# Reading a minibinder's interface with Dr1

The target is protein Dr1, and the starting design is a helical minibinder of 78 residues.

Target sequence: MASSSGNDDDLTIPRAAINKMIKETLPNVRVANDARELVVNCCTEFIHLVSSEANEICNKSEKKTISPEHVIQALESLGFGSYISEVKEVLQECKTARQQQAELAQQEWLQMQQAAQQAQLAAASASATNQAGSSQDEEDDDDI

Starting design: MEEEEENDEIIIILILTERAFILLMRELLEGVKNSGASVDEAIRELAEEQPGVREFLERMGDRGQKQLEKFLEIVAKQ

Here is the predicted structure of the unmutated complex.
Amino acid sequence: MASSSGNDDDLTIPRAAINKMIKETLPNVRVANDARELVVNCCTEFIHLVSSEANEICNKSEKKTISPEHVIQALESLGFGSYISEVKEVLQECKTARQQQAELAQQEWLQMQQAAQQAQLAAASASATNQAGSSQDEEDDDDI
Amino acid sequence: MEEEEENDEIIIILILTERAFILLMRELLEGVKNSGASVDEAIRELAEEQPGVREFLERMGDRGQKQLEKFLEIVAKQ
């Protein structure tokens, strides 16, 4: 239980993110696999600590799913209040990025609808032109 | 639809938790470098000031604390 009981798929920080953090902190130092494993183990226990508290907060609010706000409340409850300002900034950045992606998708959808509407109008105009051309073709056949 | 929204929330939760962990590691490193004391003593001092650090150390147990101390010794020399 103590070494591997965490939910790696639910609230586990990806190993790539941990490796990036180590490289940013120790850019010129060869980090042996032993040291990397130490940080991964520490991070895993920290995730379990925060997730456990966030889950308790979520249960008290009678919600079924842990939210980012529950994580912020968990950090405050655990005594990490000095971290809250920066963590809230990161949350706002995530929300802004999500909104920008949604706005871009909506703009693409509107552009596709406008293009389809213009193609429909162009097809209607082509049909009207074809009817007139058909009449002219009949006249040409009679002459020769 | 619910699965895609739930996945987005999980990703955000991981990002927030990662940030908090980075802040914790930075604070521990600064404490070790500033104290002039052993890594073990610096960590104990921080745990007395922040209940969150105490809870974290208790969850890691003796083996996990020694792993943390060893990591901080390596990094603090940089």

Every structure and outcome described here comes from computation, not experiment. Residues marked "target" belong to Dr1, and all others to the binder.

The binder's helix 1 lies along a largely hydrophobic surface that includes target Phe46, Pro68, Val87 and Val90. Helix 3 meets target Cys42, Glu45 and Leu49, while helix 4 covers target Leu38 and Val39. Each candidate is built on, and compared with, the running best, initially the starting design.

## R19G and L68T

Problem: Arg19 forms a salt bridge with target Glu86 and rests on target Val90. Leu68 contacts target Cys42. What follows from shortening both?

Solution: The candidate ranks lower. Gly19 only grazes target Val87, and Thr68 hardly reaches target Cys42. Lost packing or the missing salt bridge could be responsible.

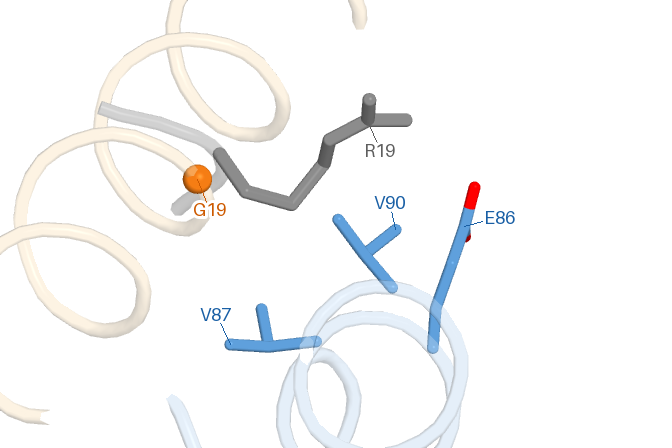
R19G beside target Glu86, Val87 and Val90, with the old side chain gray, the new one orange and target residues blue. The close-ups each come from a single predicted structure, whose polar contacts are dashed; only those that persist from model to model count as bonds in the text.

## I12V, A20R and I22T

Problem: Ile12 contacts target Pro68 and Cys94, Ala20 target Phe46 and Leu75, and Ile22 target Met21. How does helix 1 take these substitutions?

Solution: The modelled interface deteriorates sharply, and no reliable pose emerges. A long, charged arginine in alanine's hydrophobic niche is a plausible cause, though it is not tested alone.

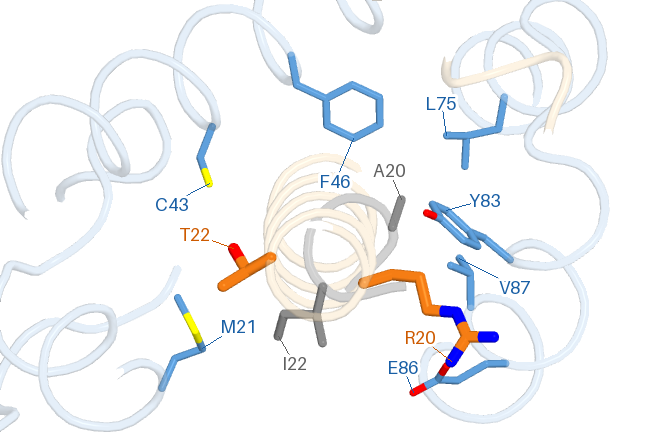
A20R and I22T near target Met21, Phe46 and Leu75.

## R19K and M60L

Problem: Arg19 pairs with target Glu86, and Met60 lies against target Cys42 and Glu45. Do chemically similar replacements matter?

Solution: The ranking hardly moves, so the running best stays. Lys19 keeps the salt bridge and Leu60 keeps the packing, which suggests both are adequate stand-ins.

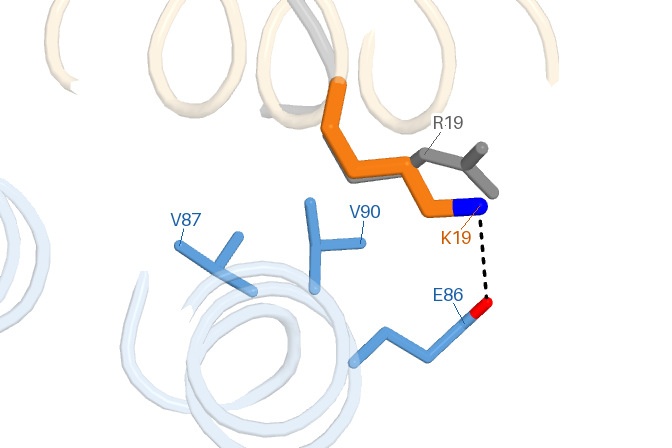
R19K with target Glu86, Val87 and Val90.

## L14F and Q50L

Problem: Leu14 contacts target Leu11, while loop residue Gln50 brushes target Phe80 and Tyr83. What do these hydrophobic replacements do?

Solution: Predicted binding is essentially unchanged. Phe14 switches to target Ile47 and Leu50 settles on target Tyr83, apparently without net benefit.

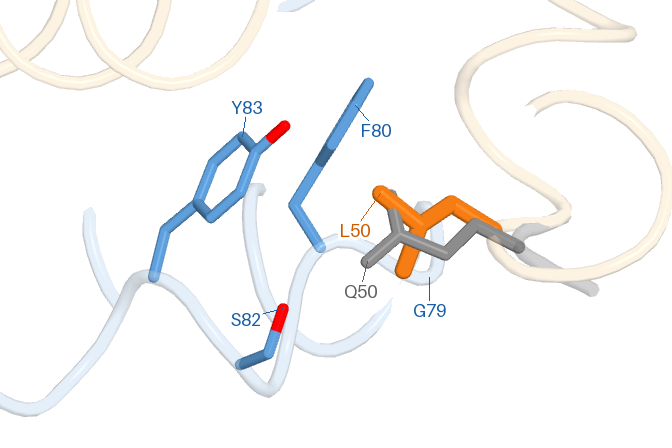
Q50L beside target Gly79, Phe80, Ser82 and Tyr83.

## L16M and E18D

Problem: Leu16 nestles among target Pro68, Val87, Val90 and Leu91, whereas Glu18 grazes target Ala17. How does this pair fare?

Solution: It ranks about level. Met16 trades target Val90 for target Val71 and Ile72, and Asp18 stays marginal. Flexible, nonpolar methionine seems to fit leucine's pocket.

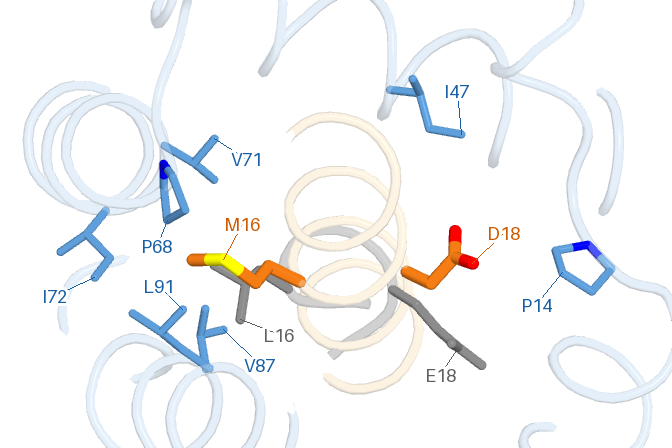
L16M and E18D with target Ile47, Pro68, Val71, Ile72, Val87 and Leu91.

## E18Y, L24F and R59M

Problem: Glu18 makes little contact, Leu24 meets target Phe46 and Tyr83, and Arg59 lies on target Leu49. What changes?

Solution: The modelled interface holds steady. Tyr18 reaches target Ile13 and hydrogen-bonds to the backbone of target Ala17, and Met59 adds target Glu45. Phe24 keeps target Tyr83 but loses target Phe46, so gains and losses may cancel.

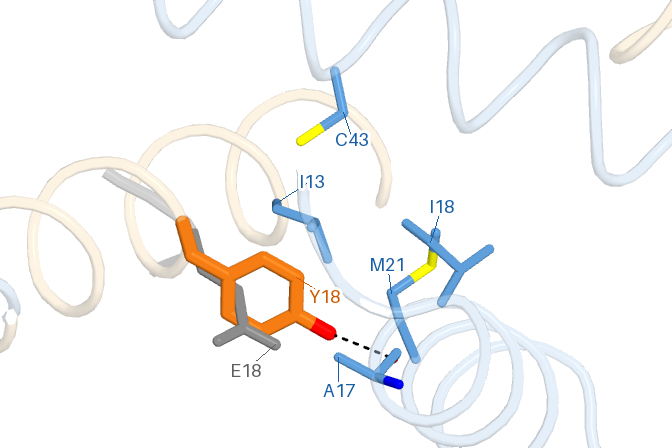
E18Y near target Ile13, Ala17, Ile18 and Met21.

## L16F, Q67L and F71S

Problem: Leu16 fills the pocket by target Pro68. On helix 4, Gln67 and Phe71 contact target Leu38, with Phe71 also reaching target Val39. What is the effect?

Solution: This candidate ranks far lower and has no dependable pose. Phe16 may crowd its pocket, and Ser71 removes a large hydrophobic surface, but their effects cannot be separated.

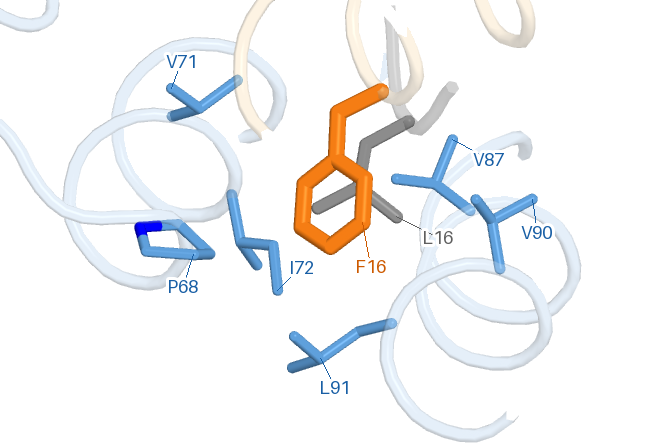
L16F among target Pro68, Val71, Val87, Val90 and Leu91.

## F56V and L68Q

Problem: Phe56 covers target Cys42, Glu45 and Phe46, and Leu68 also touches target Cys42. How does the patch respond?

Solution: The substitutions are predicted to diminish binding greatly. Val56 shifts to target Leu49 and Phe80, Gln68 has no stable contact, and Phe21 loses target Cys42. Uncovering that cysteine's surroundings probably contributes.

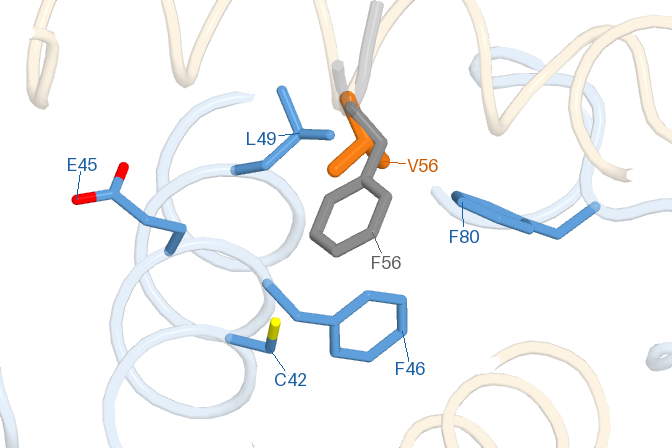
F56V with target Cys42, Glu45, Phe46, Leu49 and Phe80.

## E6Y and R19F

Problem: Glu6 skims target Thr65, and Arg19 holds its salt bridge to target Glu86. What happens when both become aromatic?

Solution: The modelled interface improves, making this the running best. Tyr6 leans on target Thr65, and Phe19 spreads across target Met21, Glu86, Val87 and Val90. Hydrophobic coverage may outweigh the lost salt bridge, although Tyr6 could share the credit.

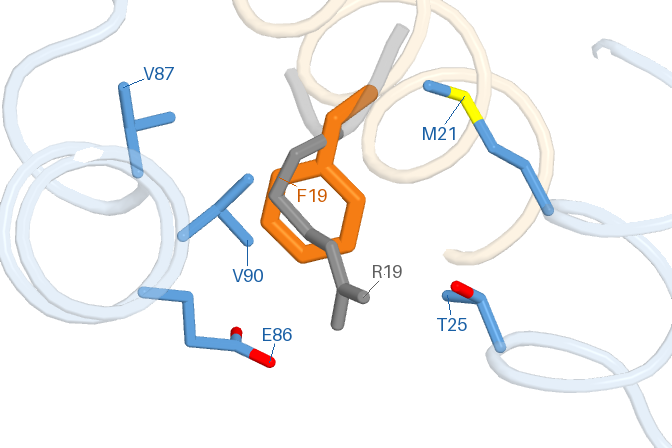
R19F with target Met21, Thr25, Glu86, Val87 and Val90.

## E55R and K70R

Problem: Glu55 rests on target Leu49, and Lys70 on target Leu38. What does arginine do at each?

Solution: The candidate ranks much the same and is not kept. Arg55 only skims target Leu49 and Leu78, and Arg70 loses steady contact, suggesting that the original contacts matter little.

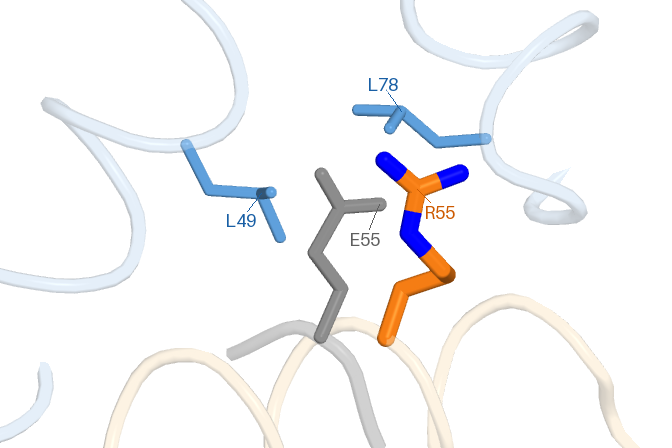
E55R beside target Leu49 and Leu78.

## I11T, I12T and I22F

Problem: Ile11 has no stable target contact, and Ile12 touches target Pro68 and Cys94. Ile22 now meets target Ile18, Met21, Ile22, Thr25 and Leu26. How do two threonines and a ring compare?

Solution: Together they are predicted to boost binding, and this becomes the running best. Thr12 keeps its packing and adds a hydrogen bond to target Arg98. Phe22 exchanges target Leu26 for target Val39, while Thr11 stays uninvolved. Either the new bond or the ring's reach could explain the gain.

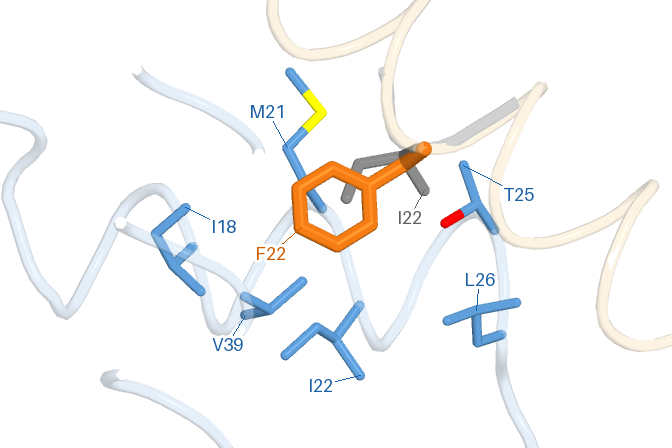
I22F among target Ile18, Met21, Ile22, Thr25, Leu26 and Val39.

## T12M and M25W

Problem: Thr12 hydrogen-bonds to target Arg98, and Met25 grazes target Leu26. What comes of enlarging both?

Solution: The modelled interface deteriorates. Trp25 gains target Met21, Thr25 and Val39, but Met12 loses the hydrogen bond. That loss may matter, or the bulky tryptophan may displace helix 1, whose other contacts shift.

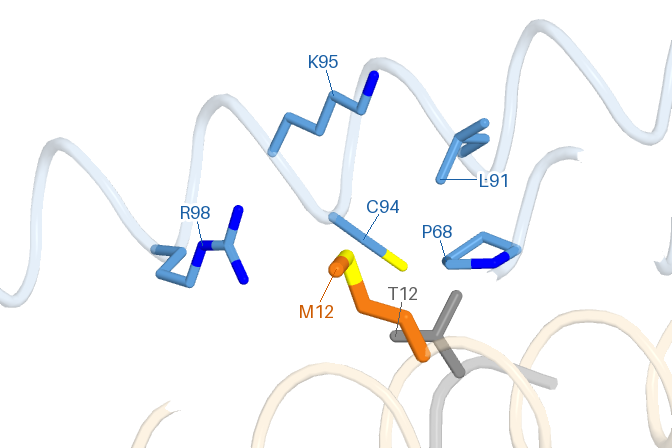
T12M with target Pro68, Cys94 and Arg98.

## M1S, I13N and Q50R

Problem: Met1 makes no lasting contact, Ile13 lies on target Ile66, Ser67, Pro68 and Val71, and Gln50 brushes target Gly79 and Phe80. How do these polar replacements fare?

Solution: Predicted binding stays about even. Ser1 remains free, Asn13 bonds to the backbone of target Ile66, and Arg50 bonds to target Gly79 and Ser82. These hydrogen bonds may offset the packing lost at position 13.

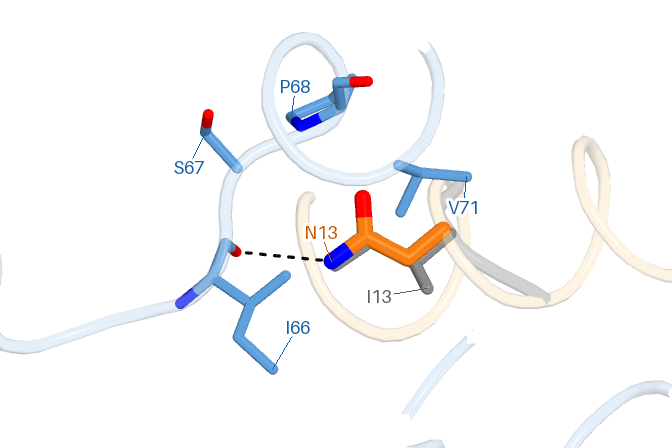
I13N beside target Ile66, Ser67, Pro68 and Val71.

## L23F, E27Q and F71Y

Problem: Leu23 contacts target Tyr83 and Glu86, Glu27 hydrogen-bonds to target Tyr83, and Phe71 sits on target Val31, Ala35 and Val39. What is the result?

Solution: The candidate ranks lower. Gln27 loses the bond, and Tyr71 retains only target Val39, perhaps because its hydroxyl suits a nonpolar site poorly. Phe23 gains target Thr25 and Val87, but Phe19 loses target Glu86 and Val87, hinting at crowding.

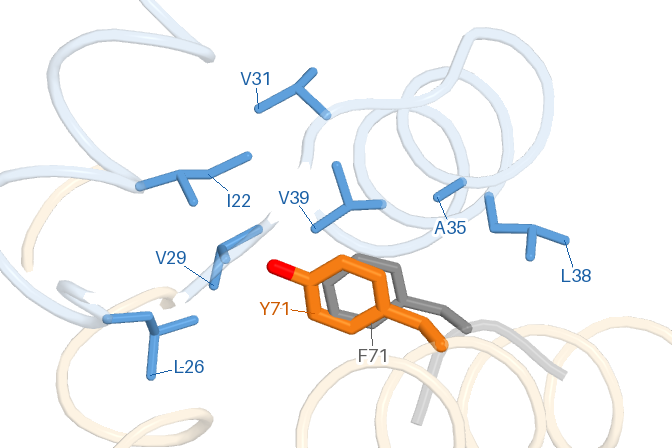
F71Y near target Val31, Ala35, Leu38 and Val39.

## I13F, L16E and I74Y

Problem: Ile13 and Leu16 flank target Pro68, and Ile74 touches target Ala35. What do two rings and an acid bring?

Solution: They are predicted to diminish binding. Tyr74 gains backbone hydrogen bonds to target Arg30 and Ala32, and Phe13 moves toward target Ile47 and Ser51. Glu16 sits among target Val71, Val87 and Leu91, where burying a charge is probably costly.

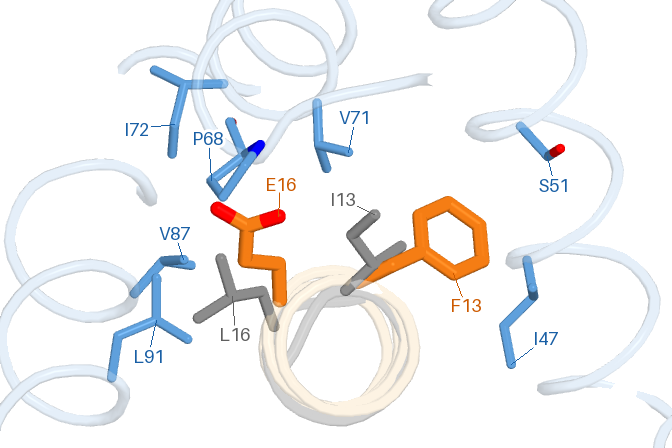
L16E and I13F with target Ile47, Ser51, Pro68, Val71, Val87 and Leu91.

## L16P, G52A and F56M

Problem: Leu16 occupies its pocket, Gly52 makes a backbone hydrogen bond with target Leu78, and Phe56 spans target Cys42, Glu45 and Phe46. How does the trio perform?

Solution: It ranks far lower. Pro16 touches just target Val71 and Leu91, Ala52 swaps the bond for packing, and Met56 keeps only target Phe46. Proline may also distort helix 1.

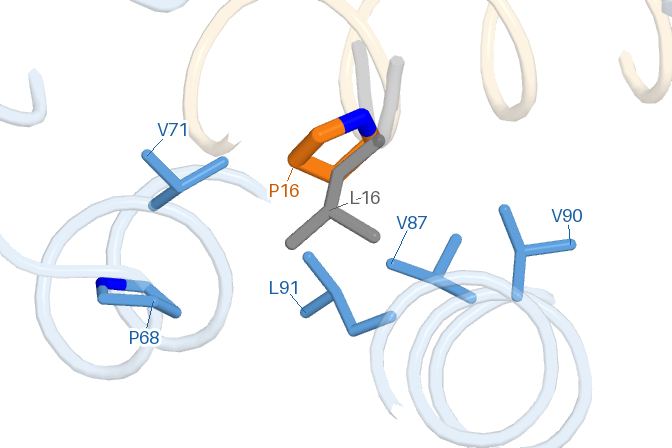
L16P among target Pro68, Val71, Val87, Val90 and Leu91.

## A20G, L24Q and E55I

Problem: Ala20 and Leu24 both contact target Phe46, while Glu55 now only grazes target Leu49 and Leu78. What happens here?

Solution: The modelled interface deteriorates severely, leaving no trustworthy pose. Glycine tends to destabilize helices and glutamine brings polarity to an aromatic patch, so both are plausible causes.

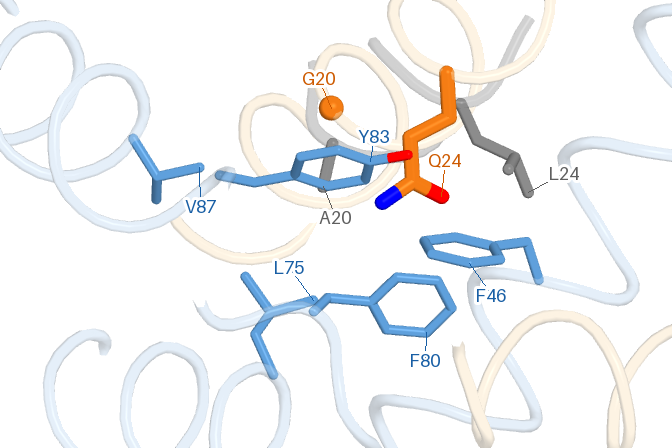
A20G and L24Q with target Phe46, Leu75, Phe80 and Tyr83.

## T12S, F71Q and I74H

Problem: Thr12 contacts target Pro68, Cys94 and Arg98, while Phe71 and Ile74 share target Ala35. How do more polar side chains compare?

Solution: Predicted binding diminishes greatly. Ser12 keeps only target Pro68, Gln71 moves to target Ala35 and Leu38, and His74 has no stable contact. Both helices probably lose useful packing.

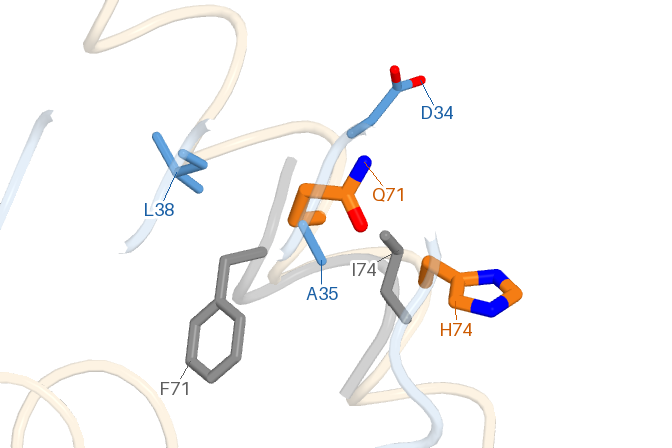
F71Q and I74H near target Asp34, Ala35 and Leu38.

## E27D and Q50R

Problem: Glu27 hydrogen-bonds to target Tyr83, and Gln50 skims target Gly79 and Phe80. What do these substitutions achieve?

Solution: The candidate ranks about equal and is not adopted. Asp27 preserves the bond, and Arg50 contacts target Phe80 and bonds to target Tyr83. Arg59 loses a salt bridge to target Glu45, possibly offsetting those gains.

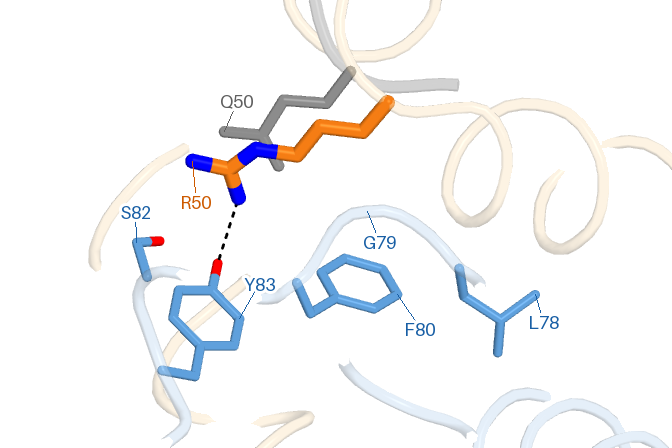
Q50R beside target Leu78, Gly79, Phe80, Ser82 and Tyr83.

## The overall best

The best design carries E6Y, I11T, I12T, R19F and I22F. It ranks higher than the start, and its interface is predicted with confidence.

Final design: MEEEEYNDEITTILILTEFAFFLLMRELLEGVKNSGASVDEAIRELAEEQPGVREFLERMGDRGQKQLEKFLEIVAKQ

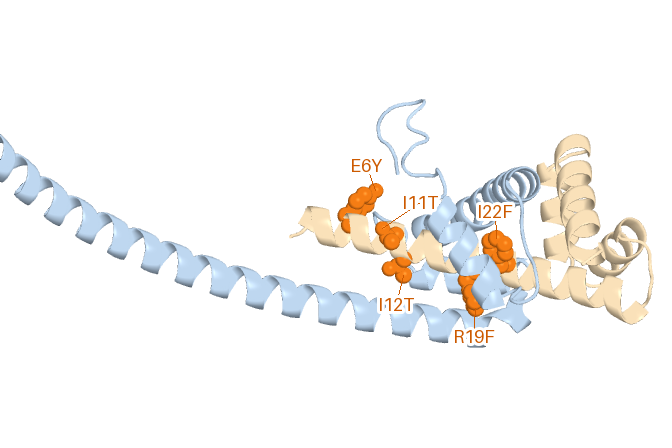
The final complex, with the target pale blue, the binder pale orange and side chains that differ from the start as orange spheres.

## What Dr1 wants from a binder

Because substitutions come in groups, preferences at single positions are inferences. The predictions favor a largely hydrophobic helix 1, with leucine or methionine at position 16, alanine at 20, and leucine or phenylalanine at 24. They favor phenylalanine at 19 and 22, around target Met21, and threonine at 12, where it both packs and bonds to target Arg98.

On the other helices, the predictions favor keeping Phe56 and Leu68 against target Cys42, and Phe71 on target Val31, Ala35 and Val39. Positions 18 and 50 tolerate variety, but extra contacts there bring no evident gain.

The changes to avoid are those seen in lower-ranking candidates: charge, proline or a ring at 16, arginine or glycine at 20, polar groups at 24, 68 or 71, and smaller side chains at 56.